# Redesigning a nanobody against phosphoenolpyruvate--glycerone phosphotransferase

The target is phosphoenolpyruvate--glycerone phosphotransferase from the Terrabacteria group, or possibly one domain of it.

Target sequence: MTVSLVIVSHSERLAHGVAELAGQMAQGEVTIAVAGGSADGSLGTSIDKVMDALQQANSPDGTLVLLDLGSAVMTTEMAIEALAPEQAERIKISSAPLVEGAVIAAVEASTGSNLDEVAQAAEGAVMVPKVRDKESE

Starting nanobody, numbered sequentially like the target: QVQLQESGGGLVQPGGSLRLSCAASGFVSSILVMRWYRQAPGEEREFVAFIKISDGKTNYADSVKGRFTISRDNGKNTLYLQMNSLKPEDTAVYFCVAFTRMLDMSWGQGTQVTVSS

Predicted starting complex, target first:
């Protein structure tokens, strides 16, 4: 078993797209579940979808949750609160950027790192620039 | 930026062995994980093996477990794939891949392995 990931997004399509990218980087070695959109698939979040994703991704090694926007935090916290305390204790919500965080978390988890290590790796994504500044050479 | 160059492919009979090499250059200190992938004609690219740079942990696709060994030379930034007991279904182009802390994936150009009786 490895640390698992849950992608929570206001957009169902965005959640699946991030899971696809992160899953390719981990080559199917990591369970990645998604909770995207409102119950009817429109933009928003759903406690029930997040609960379902957390149950799908339940792992003795723990689960890292990545969010598209901070407004998904309350929905996620409410879903976690509804779980058994033993599972809830093994879940961390990441403040990492969604796409970069999910990719590095998936790669880190795929190599057997524990939850704290996976969470820390994901947080490090904020320090990685996408665009090289020519003046800083 | 990391550059990768594979070598060691060729034609071999079933049951034979080959050792692939992947030389890494450039910003090699940024590499977190190295992997081998392969792609047969008309097929999707498939995972073969990985090695985690920080602790040397490895894993393999089920189809190659017990026959293939991934390793690296600590001093030379070279990744190896020892392939034993080769089968016709191992015929593919083999790619070396590096994932870096910059969240980049760098791919080599590939090396052809052909297993034919």

Every structure and every effect on binding here is a computed prediction, not a measurement.

## Round 1: K52G, R101P, L103F

The nanobody takes K52G in CDR2, and R101P and L103F in CDR3. The starting design has no reliable placement on the target, so the old residues' contacts are unknown. How does this variant bind by comparison?

Prediction: It binds more weakly. The variant cannot be placed reliably either, so no contacts explain the drop. The starting design stays.

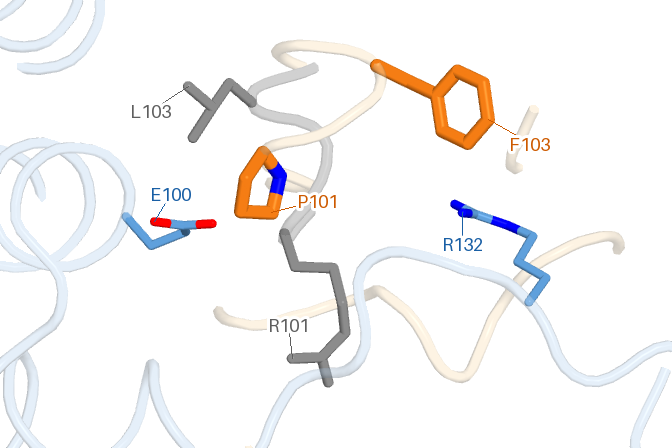
L103F and R101P near target E100 and R132, with the old binder laid onto the new pose (old side chains gray, new ones orange, target residues blue). In every panel, a dashed line is a polar contact in that particular model; the discussion ignores those that don't recur across predictions.

## Round 2: F27L, V33L

F27L and V33L both put leucine into CDR1, again at positions with no known contacts. What is the consequence for binding?

Prediction: Enhanced binding. The nanobody now settles into a defined position, with its L33 against target T111, while its L27 makes no consistent contact. The longer side chain at 33 may reach the threonine's methyl group better than valine, though neither change is tested alone. Both are carried forward.

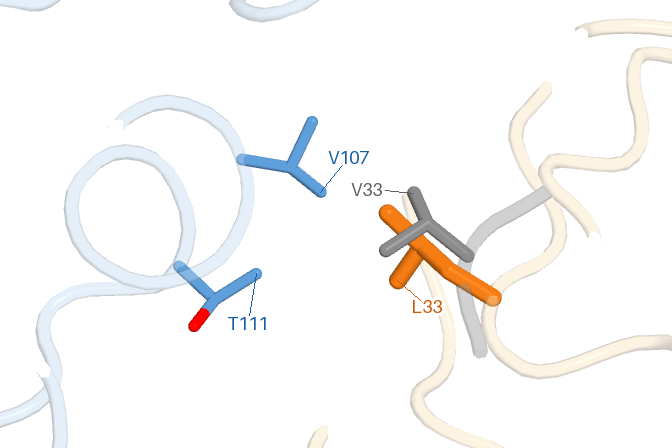
V33L beside target V107 and T111.

## Round 3: F50K

In CDR2, F50 also rests against target T111. Would the nanobody bind better or worse after F50K?

Prediction: Worse, and its placement becomes uncertain again. A flexible, charged lysine is probably a poor substitute for a broad nonpolar ring covering the threonine. F50 stays.

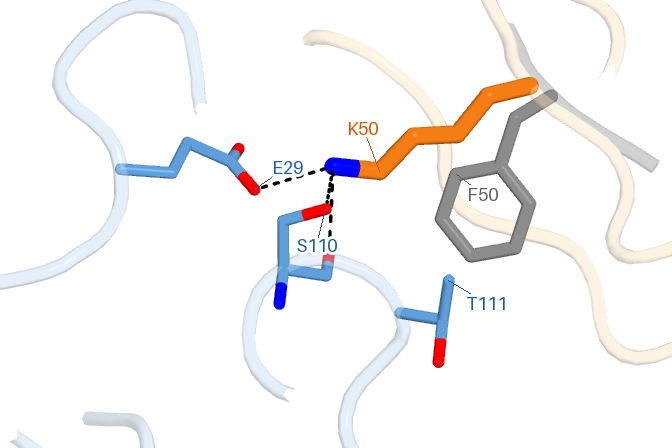
F50K with target E29, S110 and T111.

## Round 4: K57R, M102W

K57R replaces a CDR2 lysine that hydrogen bonds to the backbone of target T111. M102W replaces a CDR3 methionine that grazes target P129. How does this variant compare with the best design so far?

Prediction: It binds more tightly. R57 keeps the backbone bond and adds one to target S113, while W102 lies against target P129 and R132. Arginine offers more hydrogen bond donors and tryptophan a wide, flat face, so either could contribute. Both changes are kept.

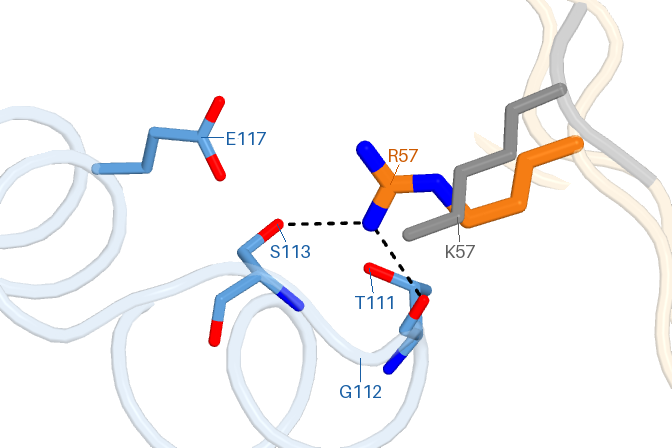
K57R among target T111, G112, S113 and E117.

## Round 5: M105L

M105 in CDR3 sits against another methionine, the target's M25. What does M105L do to binding?

Prediction: It enhances binding. L105 touches the same partner, so no new contact accounts for the gain. Leucine is less flexible than methionine and may fill the space with less loss of freedom. The change is carried forward.

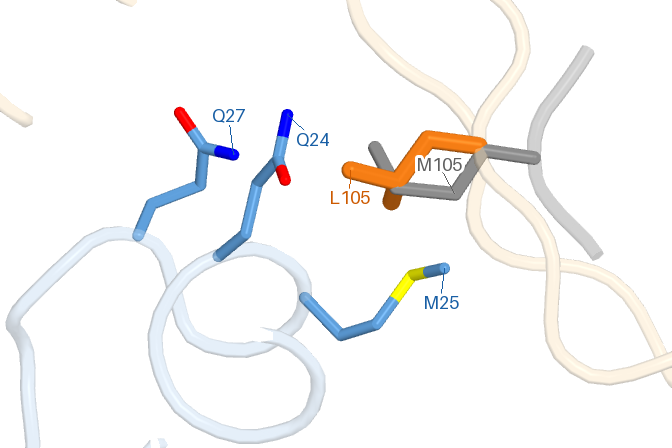
M105L next to target Q24, M25 and Q27.

## Round 6: L27F, S29G, D104E

In CDR1, L27 brushes target R132 and S29 has no regular partner. In CDR3, D104 only skims target M25. Would binding be better or worse after L27F, S29G and D104E?

Prediction: Neither, it should be similar. The nanobody's F27 meets target S136 and E137, its E104 forms a salt bridge with target R132, and its F99 gains contact with target M25. The added contacts bring no clear benefit, and the changes are not kept.

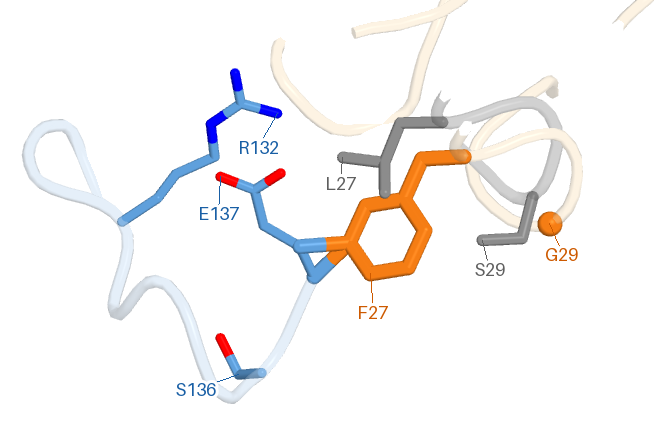
L27F and S29G with target R132, S136 and E137.

## Round 7: L27F, D104E

L27F and D104E now come without the glycine, replacing residues that lightly touch target R132 and M25, respectively. How does this pair compare with the best design so far?

Prediction: It binds about as well. F27 again meets target S136 and E137, and E104 again pairs with target R132. The nanobody's L103 gains target V103 and its L105 gains target Q27, but its R35 loses a hydrogen bond to the backbone of target M25. Gains and losses may cancel, and the pair is set aside.

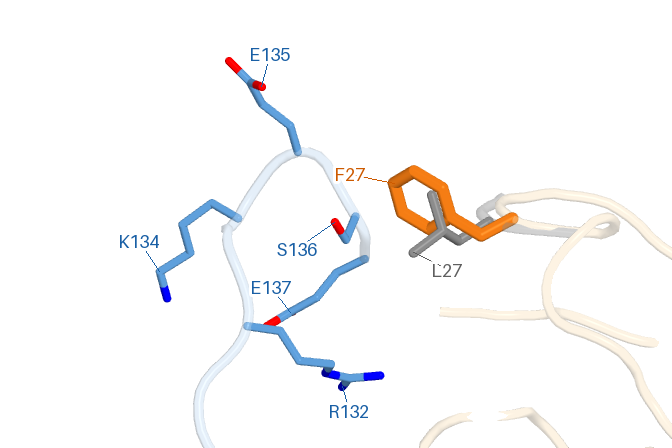
L27F near target R132, K134, E135, S136 and E137.

## Round 8: L33W, R57Q

L33W enlarges the CDR1 residue resting on target T111, and R57Q replaces the CDR2 arginine bonded to target S113. What follows for binding?

Prediction: Greatly reduced binding, with no dependable docking position. Tryptophan may be too bulky beside the threonine, and the shorter glutamine may not reach the serine. Their effects cannot be separated, and both are dropped.

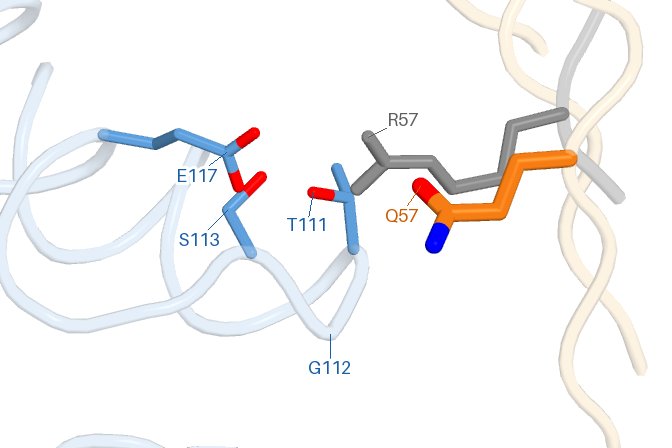
R57Q with target T111, G112, S113 and E117.

## Round 9: R35P, F99V

R35 in CDR1 hydrogen bonds to the backbone of target M25. F99 in CDR3 covers V103 and V107, a turn apart on a target helix. Would the nanobody bind better or worse after R35P and F99V?

Prediction: Far worse, and it loses its defined position. Proline cannot donate the hydrogen bond and may distort its own strand, while valine probably cannot span the patch that the ring covers. Neither change is kept.

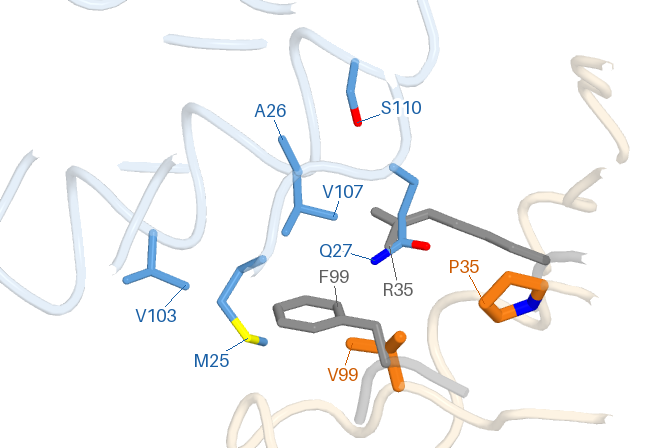
R35P and F99V facing target M25, A26, Q27, V103, V107 and S110.

## Round 10: L103I, L105V

L103I and L105V alter two CDR3 leucines. The first nestles among target E100, I104 and V128, and the second touches target M25. How does the variant bind relative to the best design so far?

Prediction: It binds more weakly. Yet I103 keeps its partners and adds target V103 and A125, and V105 still reaches target M25, so the contacts do not explain the loss. Both new side chains branch close to the backbone, which might suit this loop less well. The leucines stay.

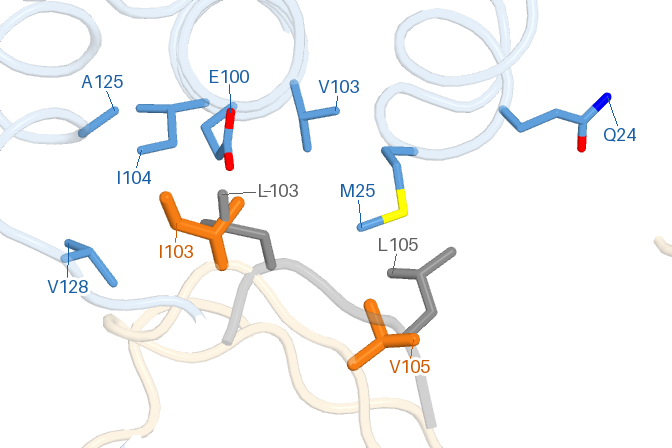
L103I and L105V with target Q24, M25, E100, V103, I104, A125 and V128.

## Round 11: W102L, L103I, L105G

In CDR3, W102 leans on target R132, L103 on target E100, I104 and V128, and L105 on target M25. What is the effect of W102L, L103I and L105G together?

Prediction: Sharply reduced binding, with no trustworthy arrangement of the complex. Losing the tryptophan rings and the whole side chain at 105 probably removes too much nonpolar surface, and glycine may also loosen the loop. All three are discarded.

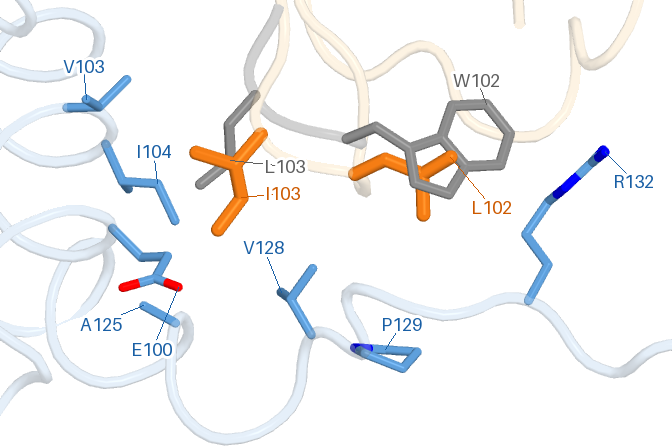
L103I and W102L with target E100, V103, I104, A125, V128, P129 and R132.

## Round 12: R35S, L103Y

R35S shortens the CDR1 residue bonded to the backbone of target M25. L103Y puts a ring into the CDR3 position beside target E100, I104 and V128. Is binding better or worse?

Prediction: Neither, it should be much the same. S35 hydrogen bonds to target Q27, and Y103 keeps the leucine's partners while adding target A125.

Nearby contacts rearrange. Target Q27 now touches the nanobody's L33 and F47 in place of its Y37 and W107. Y37 bonds to the backbone of target A26, and R57 loses its bond to target S113. The interface seems to absorb the pair by trading contacts, and the best design so far stands.

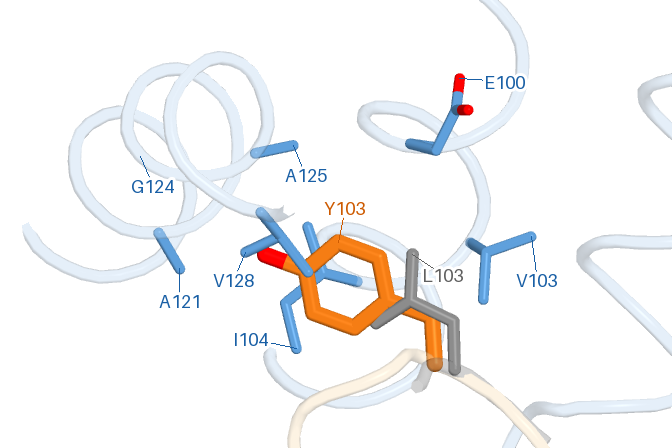
L103Y among target E100, V103, I104, A121, G124, A125 and V128.

## Round 13: F50W, F99I, L103F

F50W enlarges the CDR2 ring on target T111. In CDR3, F99I replaces the ring over target V103 and V107, and L103F replaces the leucine against target E100, I104 and V128. How does this variant compare with the best design so far?

Prediction: It binds far more weakly and has no settled position. Since tyrosine is accommodated at 103 in round 12, the changes at 50 and 99 are the likelier causes, although none is isolated. None is kept.

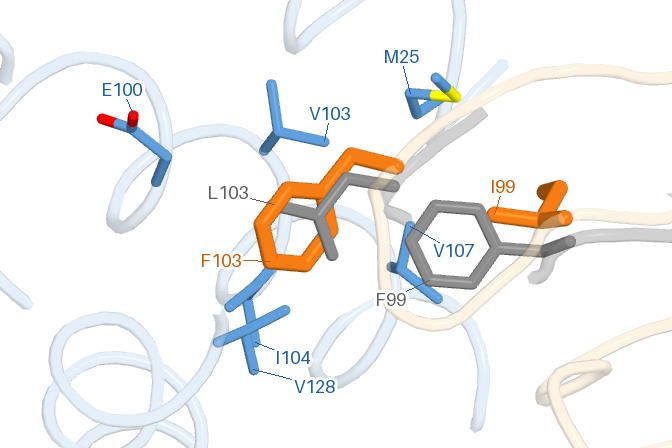
L103F and F99I with target M25, E100, V103, I104, V107 and V128.

## Round 14: D104E

D104 in CDR3 makes only glancing contact with target M25. What does D104E do on its own?

Prediction: It leaves binding essentially unaltered. Glutamate, one carbon longer, forms the salt bridge with target R132. The attraction may only just repay the cost of taking two charges partly out of water and restraining their side chains. The change is not adopted in this round.

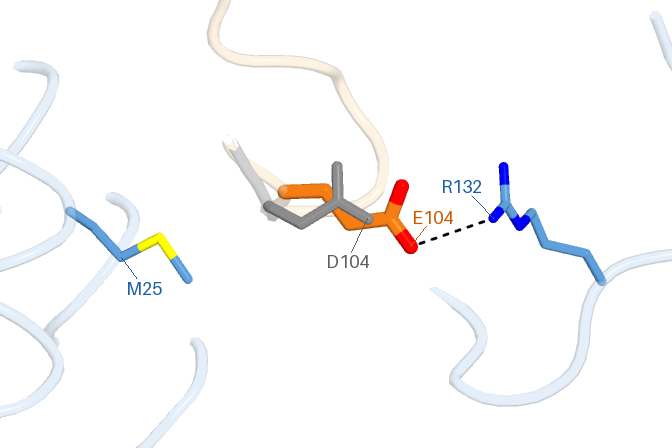
D104E with target M25 and R132.

## Round 15: T58I, R101S, D104E

T58 in CDR2 has no lasting contact with the target. In CDR3, R101 grazes target V128 and D104 grazes target M25. Would binding be better or worse after T58I, R101S and D104E?

Prediction: Better. I58 still has no regular partner, S101 still skims target V128, and E104 pairs with target R132. The nanobody's L103 gains target V103, while its R35 loses the backbone bond to target M25.

D104E alone makes little difference, so the gain presumably involves T58I, R101S or both. The contacts do not show how, but removing an arginine might ease repulsion from target R132. All three changes are carried forward.

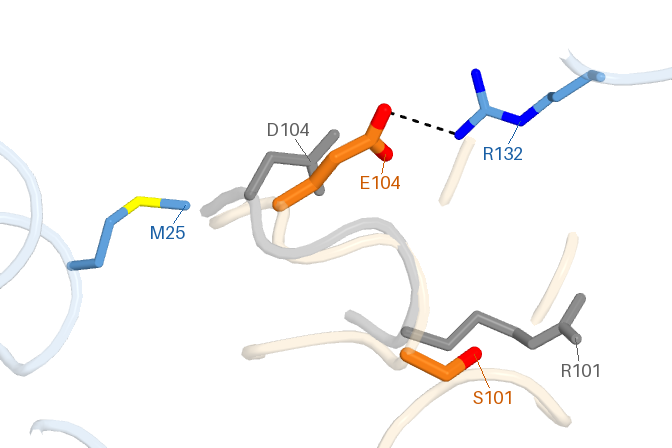
D104E and R101S with target M25 and R132.

## Round 16: L27M, F99D

L27M changes a CDR1 residue that now just reaches target S136. F99D puts an acid in place of the CDR3 ring on target V103 and V107. How does the variant bind compared with the best design so far?

Prediction: It binds much more weakly and can no longer be placed with confidence. F99D is the likelier cause, since burying a charge against two valines is costly and position 27 contributes little contact. Both are dropped.

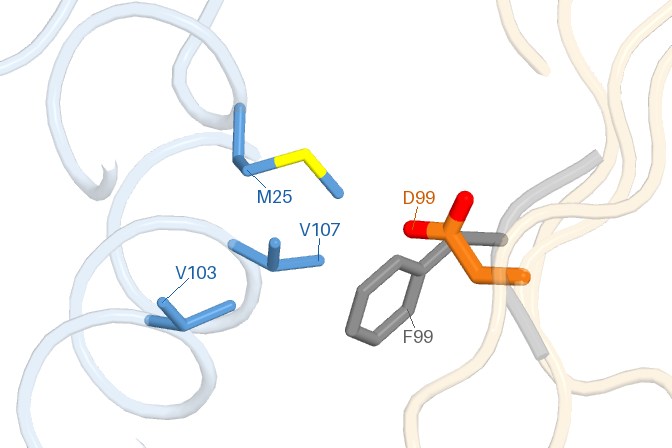
F99D facing target M25, V103 and V107.

## Round 17: L27K, L103V, E104Q

L27K replaces the CDR1 leucine that brushes target S136. In CDR3, L103V shortens the residue among target E100, V103, I104 and V128, and E104Q neutralizes the partner of target R132. What is the consequence for binding?

Prediction: Greatly reduced binding. K27 bonds to the backbone of target S136 and touches target E137. However, the new valine loses target E100, and Q104 only skims target M25 and R132. Poorer packing and the lost salt bridge plausibly outweigh the added contacts, and the changes are rejected.

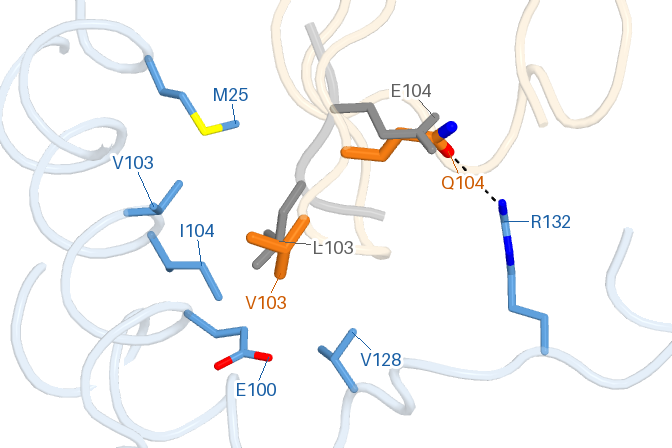
L103V and E104Q with target M25, E100, V103, I104, V128 and R132.

## The final design

The overall best comes from round 15 and carries F27L, V33L, K57R, T58I, R101S, M102W, D104E and M105L. It is predicted to bind far better than the start, with moderate confidence in the modelled interface.

Final sequence: QVQLQESGGGLVQPGGSLRLSCAASGLVSSILLMRWYRQAPGEEREFVAFIKISDGRINYADSVKGRFTISRDNGKNTLYLQMNSLKPEDTAVYFCVAFTSWLELSWGQGTQVTVSS

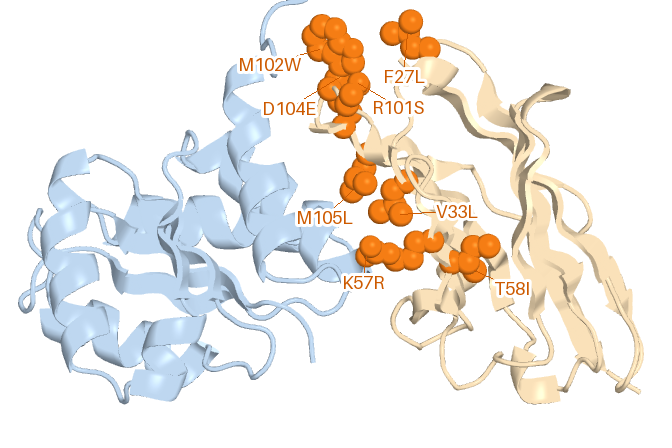
The whole final complex, with the target pale blue, the nanobody pale orange and the side chains that differ from the start as orange spheres.

## What this target wants from a binder

The predictions favor a largely hydrophobic CDR3. The nanobody's F99 covers target V103 and V107, its W102 lies on target P129 and R132, and its L103 fits among target E100, V103, I104 and V128. At 105, against target M25, leucine is preferred to methionine, the only gain traced to a single change.

Around target T111, they favor nonpolar cover from a medium-sized L33 and an aromatic F50, bordered by long, positive side chains. The nanobody's R57 bonds to target S113 and the T111 backbone, and its K52 pairs with target E108 and bonds to target S113.

Elsewhere, the nanobody's R35 bonds to target S110 and the A26 backbone, and its framework rings Y37 and W107 rest on target Q27. Its E104 pairs with target R132, though that bridge alone brings no predicted gain.

The predictions disfavor lysine at 50 and every tested combination that removes the ring at 99. Combinations with tryptophan at 33 or 50, proline at 35, isoleucine or valine at 103, or a smaller residue at 105 also fare poorly, though the individual effects are unresolved. Reaching for the target's terminal S136 and E137 shows no predicted benefit in the variants tried.